Editing a nanobody against a DUF1934 protein

The target is a DUF1934 domain-containing protein from Erysipelothrix sp. HDW6A. Its binding site lies mostly on beta strands and mixes hydrophobic and polar residues.

Target sequence: MFNLIITITQKNSDDTTTLTDSHGSILNVDPSYLRILYTEPEGASVVLDVYEDEVSMKRHDTWLTQSVFHKSERTELIVSNEHGIVKFDVDVVSMRREENLLYIKYHLSQNNQHVDELEFECIWEPEE

Starting nanobody sequence: QVQLQESGGGLVQAGGSLRLSCAASGSIIVRLENGWYRQAPGKQRELLASIDFGGSTEYADSVKDRFTISRDNAKNTVYLQINSLKPEDTAVYYCNSIPLIGLLGKRTYWGQGTQVTVSS

Modelled complex:
């Protein structure tokens, strides 16, 4: 039984994409940890694990996307399938958690060259 | 905004060959999936070939001995080599791409198409 509507908005330098999942879930809600689960309209499943200083993300589709967003340390974003792996460096510009919102602004780079800057916003609301 | 532009189509005699190109512009991190399709008048759009970021390819049975998909990541371009062309290959050829634009969702971009006409 799902009680939440989850809305994701992402901006990059070229585009803005928004999705909504009316069957999303929030688990283990306490000050130090929460888990956000949602399914994208095309069927990809996403798990966000939100901690005090970092967010871990896994996205399962025909490829697996994994990323860690850490307040102060460089981390990696990895896209993989059975045939290959692509890696990027992740630097968080700002990250905040509010009562019904998770926000992450971050840079992606590869081999010390700028690739893109992105803003990720996740809002959740009671369905009824 | 990400844009895809096909080129390389045209009129060719049966038995001939063409190389179609699909160049991408805009802010693209990596092209995760790329495909070539065609659509003849009055027919459904048909997947011909695909290539993923790891280099794995798939082909429709109708073309697998005659068509070859490839990519050049440095030029941000995907190619379709189409050989031994037949009049029934006459169609508009489209490319698509699913680029990495961030951590969100699958978002498919389509080109406008290039006409291939095979004369007998």
């Amino acid at each position: 039984m799902f009680n939440l509507i989850i809305t994701i908005t992402q901006k990059n330098s070229d585009d803005t994409t928004t999705l909504t999942d009316s069957h999303g879930s929030i688990l283990n809600v306490d000050p130090s940890y929460l888990r956000i689960l949602y399914t994208e309209p095309e069927g990809a499943s996403v798990v966000l694990d939100v901690y005090e200083d970092e967010v871990s993300m896994k996205r399962h589709d025909t490829w697996l996307t994994q990323s860690v967003f850490h307040k102060s340390e460089r981390t990696e974003l990895i896209v993989s399938n059975e045939h290959g792996i692509v890696k990027f460096d992740v630097d968080v510009v700002s990250m905040r958690r509010e009562e019904n919102l998770l926000y992450i602004k971050y840079h992606l780079s590869q081999n010390n060259q700028h690739v893109d800057e992105l803003e990720f916003e996740c809002i959740w609301e009671p369905e009824e | 905004q990400v844009q895809l532009q096909e080129s390389g189509g045209g009129l060719v005699q049966a038995g001939g060959s063409l190389r179609l190109s699909c160049a991408a512009s805009g802010s693209i991190i990596v092209r995760l999936e790329n495909g070539w399709y065609r659509q003849a008048p009055g027919k459904q759009r048909e997947l011909l070939a695909s290539i993923d970021f790891g280099g794995s390819t798939e082909y429709a049975d109708s073309v697998k001995d005659r068509f070859t998909i490839s990519r050049d990541n440095a030029k941000n371009t995907v190619y379709l080599q189409i050989n031994s062309l037949k009049p029934e290959d006459t169609a508009v050829y489209y490319c698509n791409s699913i680029p990495l634009i961030g951590l969100l969702g699958k978002r498919t971009y389509w080109g406008q198409g290039t006409q291939v006409t095979v004369s007998s």

Numbering is sequential along each chain, with no antibody scheme applied. All structures and binding effects here come from calculation rather than experiment. Each mutant is built on and compared with the best so far, the working design.

The first mutant changes L to I at position 103 and R to Y at position 107, both in CDR3, and predicted affinity decreases. Binder L103 lay against target M57, F69 and Y106, while binder R107 formed a salt bridge with target D15. The mutant cannot be placed reliably, and either edit could be responsible.

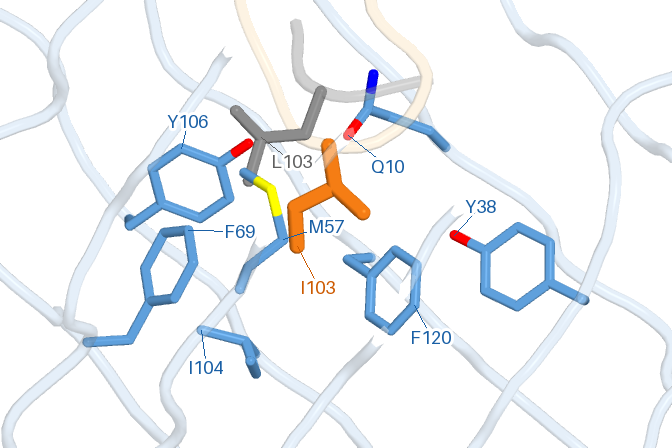
L to I at position 103 near target M57, F69 and Y106, with the old side chain gray, the new one orange and target residues blue. The close-ups each come from a single predicted structure, whose polar contacts are dashed; some don't hold up in repeat predictions, and the text doesn't count them.

Changing I to Q at position 28 in CDR1 and K to P at position 106 in CDR3 is predicted to be beneficial. Neither residue at 28 holds a steady contact. The lysine only grazed the target, whereas proline rests against target W63 and V79 and its backbone hydrogen-bonds to target R59. A rigid, nonpolar ring plausibly suits this patch, though the edits are not tested separately. Both enter the working design.

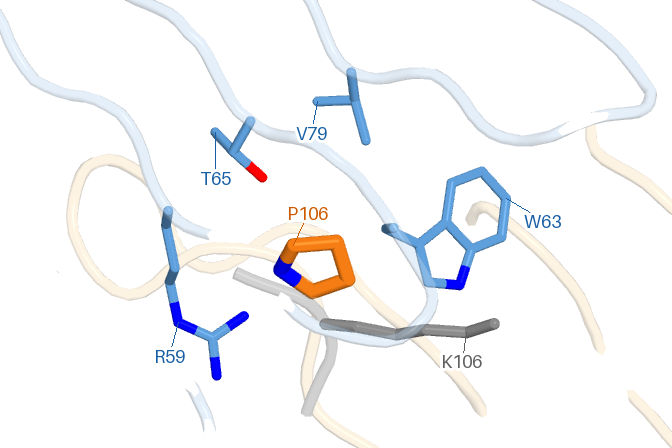
K to P at position 106 near target R59, W63 and V79, with the old binder overlaid on the new pose.

With G to Q at position 105, predicted affinity decreases sharply. The glycine sits lightly against target R59 and T65, and the mutant has no dependable pose. There may be no room for a side chain here.

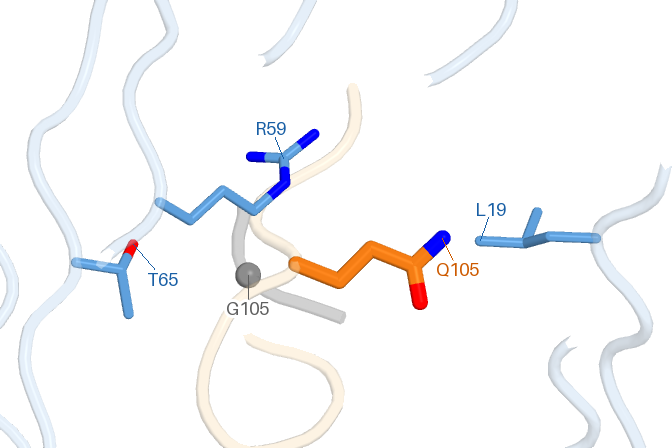
G to Q at position 105 near target L19, R59 and T65, overlaid on the earlier pose.

Pairing G to S at position 102 with L to P at position 103 gives a large predicted loss. Serine adds hydrogen bonds to target Q10 and Y106. Proline keeps the leucine's contacts with target M57, F69 and F120 but loses target Y106, and it has no backbone NH to donate. The new bonds apparently do not offset the disturbance to the loop.

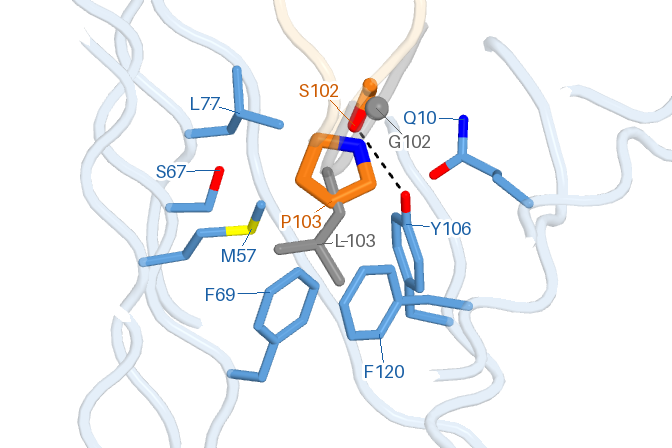
G to S at position 102 and L to P at position 103, near target Q10, F69 and Y106.

For F to I at position 53, in CDR2, predicted affinity increases. In the working design, the phenylalanine leans on target V86 alone. Isoleucine also reaches target W63, V79, H83 and G84, suggesting that the smaller, branched side chain fits more snugly. Binder E33 gains contact with target W63 and a hydrogen bond to N81, although binder P106 loses its bond to target R59. The edit is carried forward.

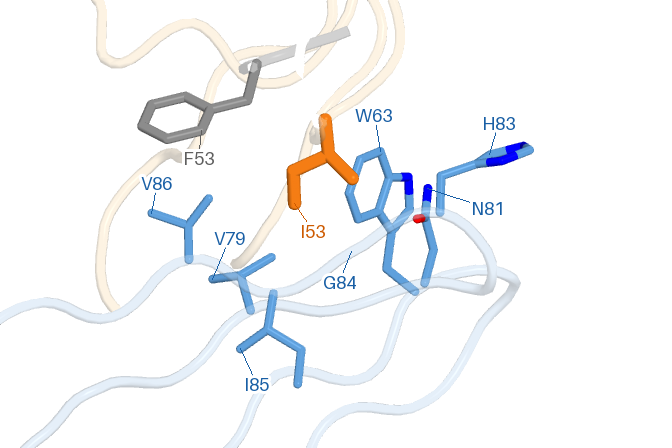
F to I at position 53 near target W63, V79, H83 and V86, with the old binder overlaid on the new pose.

G to D at position 105 is predicted to be strongly deleterious. Aspartate might seem a good partner for target R59, which the glycine brushes, but no convincing pose emerges. Together with the glutamine result, this suggests a need for glycine's small size or backbone freedom.

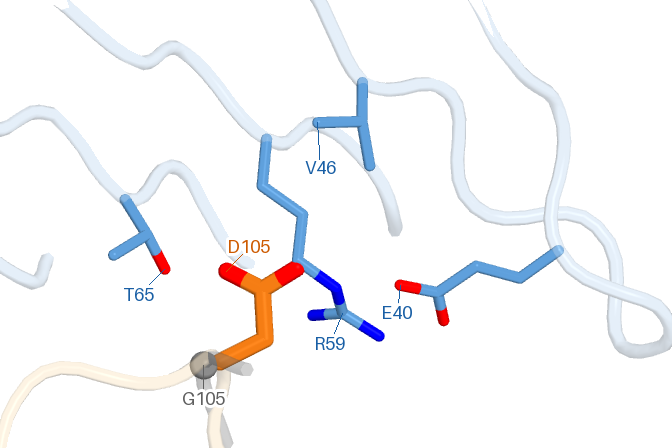
G to D at position 105 near target E40, R59 and T65, overlaid on the earlier pose.

R to D at position 107 makes the nanobody much less likely to bind, by the model. In the current pose, the arginine lies along target L19 and forms a salt bridge with target E40, despite the nearby positive charge of target R59. Aspartate holds no lasting contact, probably because it is too short and shares the charge of E40.

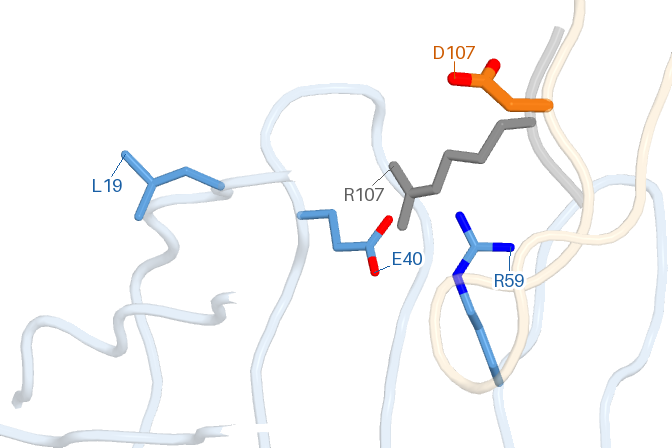
R to D at position 107 near target L19, E40 and R59.

A large predicted loss follows L to R at position 100, in CDR3. The leucine nestles against target L77 and F88, while the mutant's placement is uncertain. This hydrophobic spot probably offers little to compensate for burying a charge.

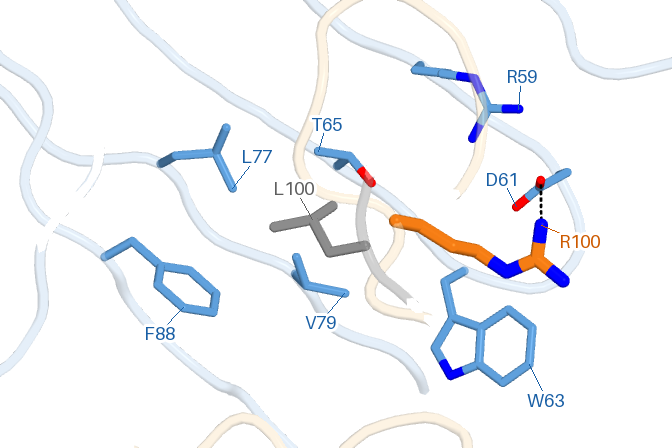
L to R at position 100 near target W63, L77 and F88.

Changing L to E at position 32, in CDR1, decreases predicted affinity steeply. The leucine covers target W63 and V79, and with glutamate the model finds no trustworthy arrangement. A carboxylate would likely give up water here without gaining a partner.

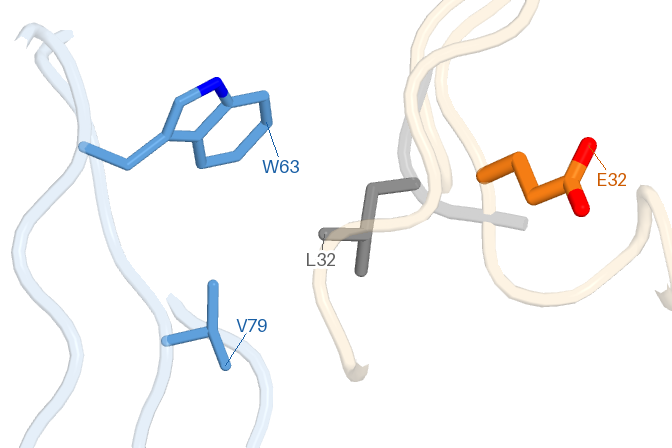
L to E at position 32 near target W63 and V79, overlaid on the earlier pose.

G to F at position 102 is predicted to be highly deleterious. The glycine skirts target Q10, L77, Y106, L108 and L118. Such largely hydrophobic neighbors might seem to invite a ring, but the mutant has no reliable pose, so the space may be too tight.

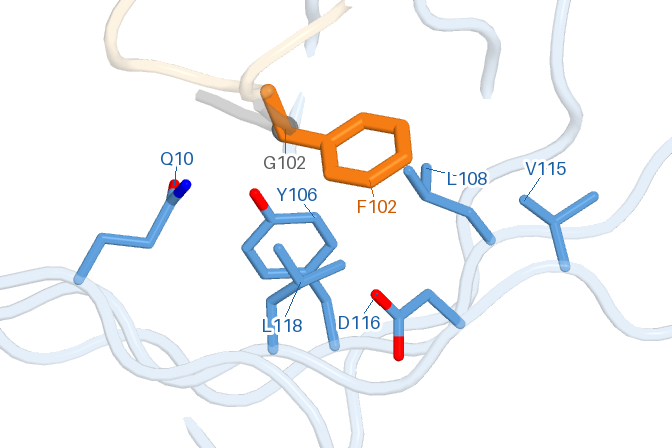
G to F at position 102 near target Q10, Y106, L108 and L118.

Combining S to H at position 27, in CDR1, with R to A at position 107 brings a large predicted loss. The serine hydrogen-bonded to target D15, and alanine cannot replace the arginine's salt bridge to target E40. With the pose unresolved, the two effects cannot be separated.

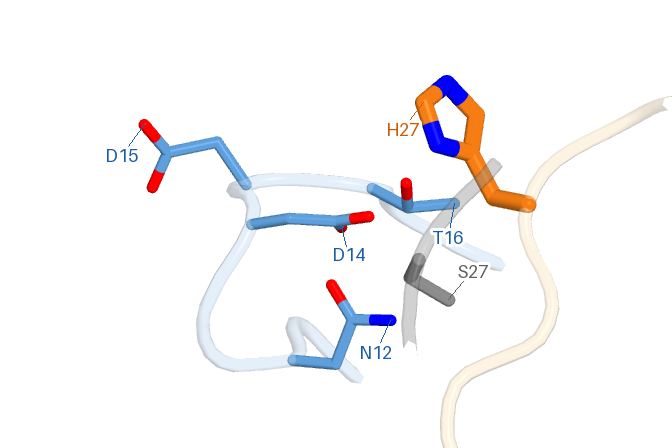
S to H at position 27 near target N12, D14 and D15.

With E to D at position 33 and P to N at position 106, the nanobody is far less likely to bind, by the model. Both original residues touched target W63, and the glutamate also hydrogen-bonded to target N81. The mutant cannot be positioned with confidence. Shorter reach at 33, added polarity at 106, or both could be the cause.

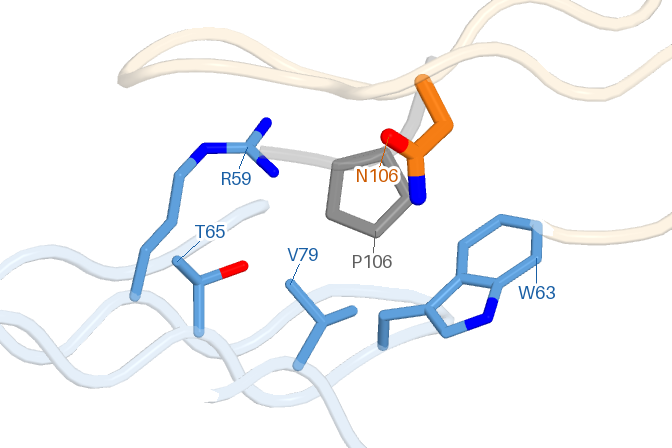
P to N at position 106 near target R59, W63 and V79.

For L to Y at position 103, predicted affinity decreases greatly. Tyrosine keeps the leucine's hydrophobic partners, adds target I8 and L48, and hydrogen-bonds to target Y38. However, the backbone bond to target Q10 disappears, as do binder E33's contacts with target W63 and N81. The larger ring may fill the pocket at the cost of shifting the rest of the binder.

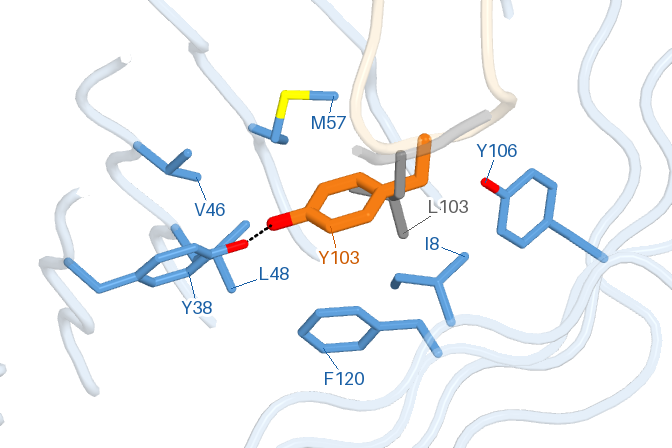
L to Y at position 103 near target I8, Y38, L48 and M57.

P to V at position 106 is predicted to be strongly deleterious. Valine retains the proline's contact with target W63 but not V79, and neighboring binder R107 leaves target L19. Hydrophobicity alone seems insufficient, so proline may also help by shaping the loop.

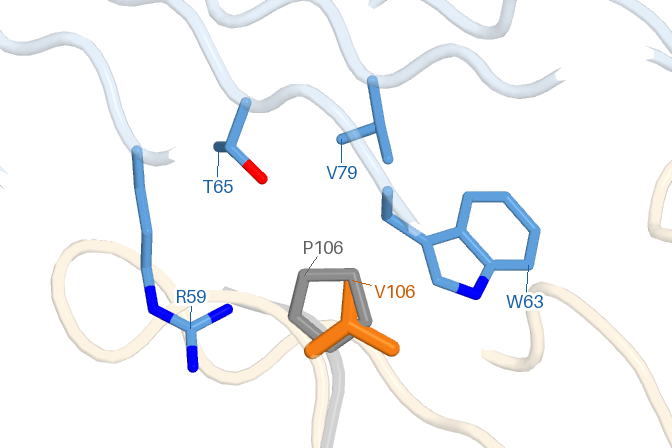
P to V at position 106 near target W63 and V79.

Changing I to S at position 53 and R to V at position 107 produces a large predicted loss. Serine only skims target V86, giving up the isoleucine's broad contact, and valine keeps neither of the arginine's links to target L19 and E40. Either loss could matter.

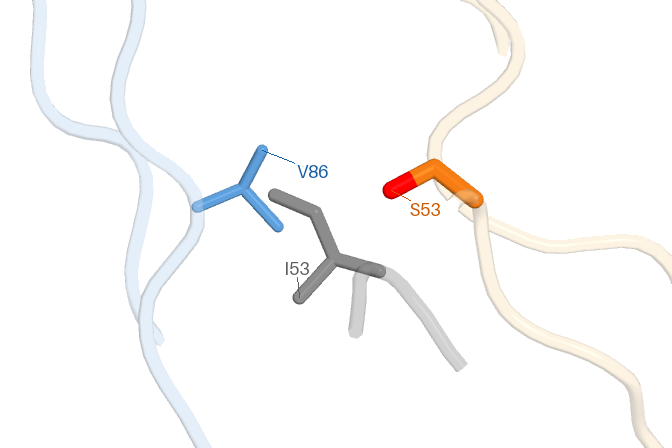
I to S at position 53 near target V86, with the old binder overlaid on the new pose.

G to S at position 102 together with L to G at position 103 decreases predicted affinity sharply. Serine hydrogen-bonds to target Q10, and the new glycine's backbone bonds to target S67 and Y106, but the leucine's hydrophobic contacts vanish. An emptied pocket is a plausible cause, although serine's share is unknown.

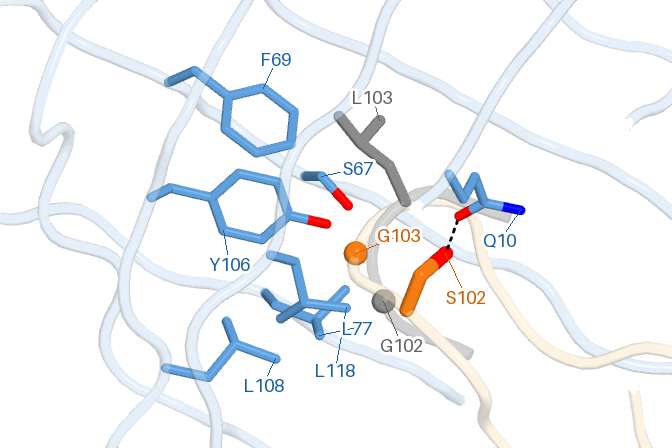
G to S at position 102 and L to G at position 103, near target Q10, S67, F69 and Y106.

E to D at position 58, in CDR2, with L to R at position 104 is predicted to be very deleterious. The glutamate only grazed target H83, and aspartate makes no steady contact. Binder R104 gives up the leucine's contact with target I8, hydrogen-bonds to target T17 and forms a salt bridge with target E40, while binder R107 loses E40 and L19. The new arginine may simply displace the existing one, though neither edit is isolated.

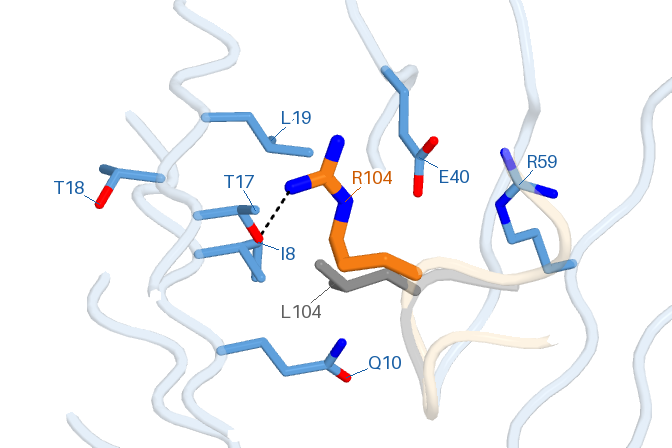
L to R at position 104 near target I8, T17, L19 and E40.

The best design overall carries I to Q at position 28, F to I at position 53 and K to P at position 106. Its predicted affinity is far above that of the start, with moderate confidence in the modelled interface.

Final sequence: QVQLQESGGGLVQAGGSLRLSCAASGSQIVRLENGWYRQAPGKQRELLASIDIGGSTEYADSVKDRFTISRDNAKNTVYLQINSLKPEDTAVYYCNSIPLIGLLGPRTYWGQGTQVTVSS

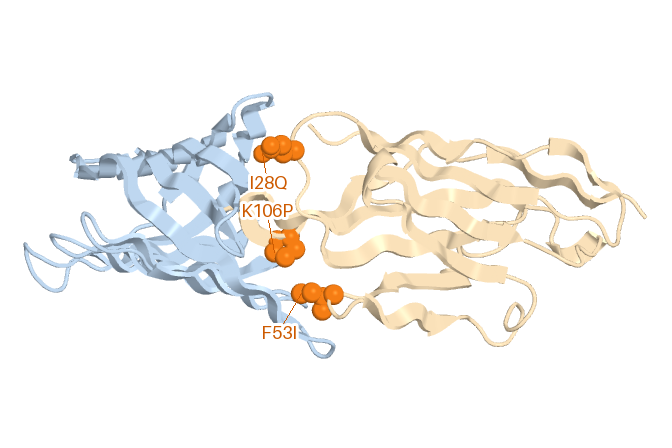
The final complex, with the target pale blue, the binder pale orange and side chains that differ from the start as orange spheres.

For this target, the predictions favor well-fitted hydrophobic side chains over sheer bulk. Binder L32, I53 and P106 cover target W63 and V79, and binder L100 meets target L77 and F88. Binder L103 occupies the pocket of target M57, F69, Y106 and F120, with binder L104 against target I8 and L19. The favored polar links are CDR3 backbone bonds to target Q10, Y106 and R59, and a long, positive side chain at binder 107 that reaches target E40.

The predictions also favor keeping glycine at binder 102 and 105 and proline at 106. They argue against charges at binder 32 and 100, aromatic rings at 53, 102 and 103, and new local contacts that cost established ones elsewhere.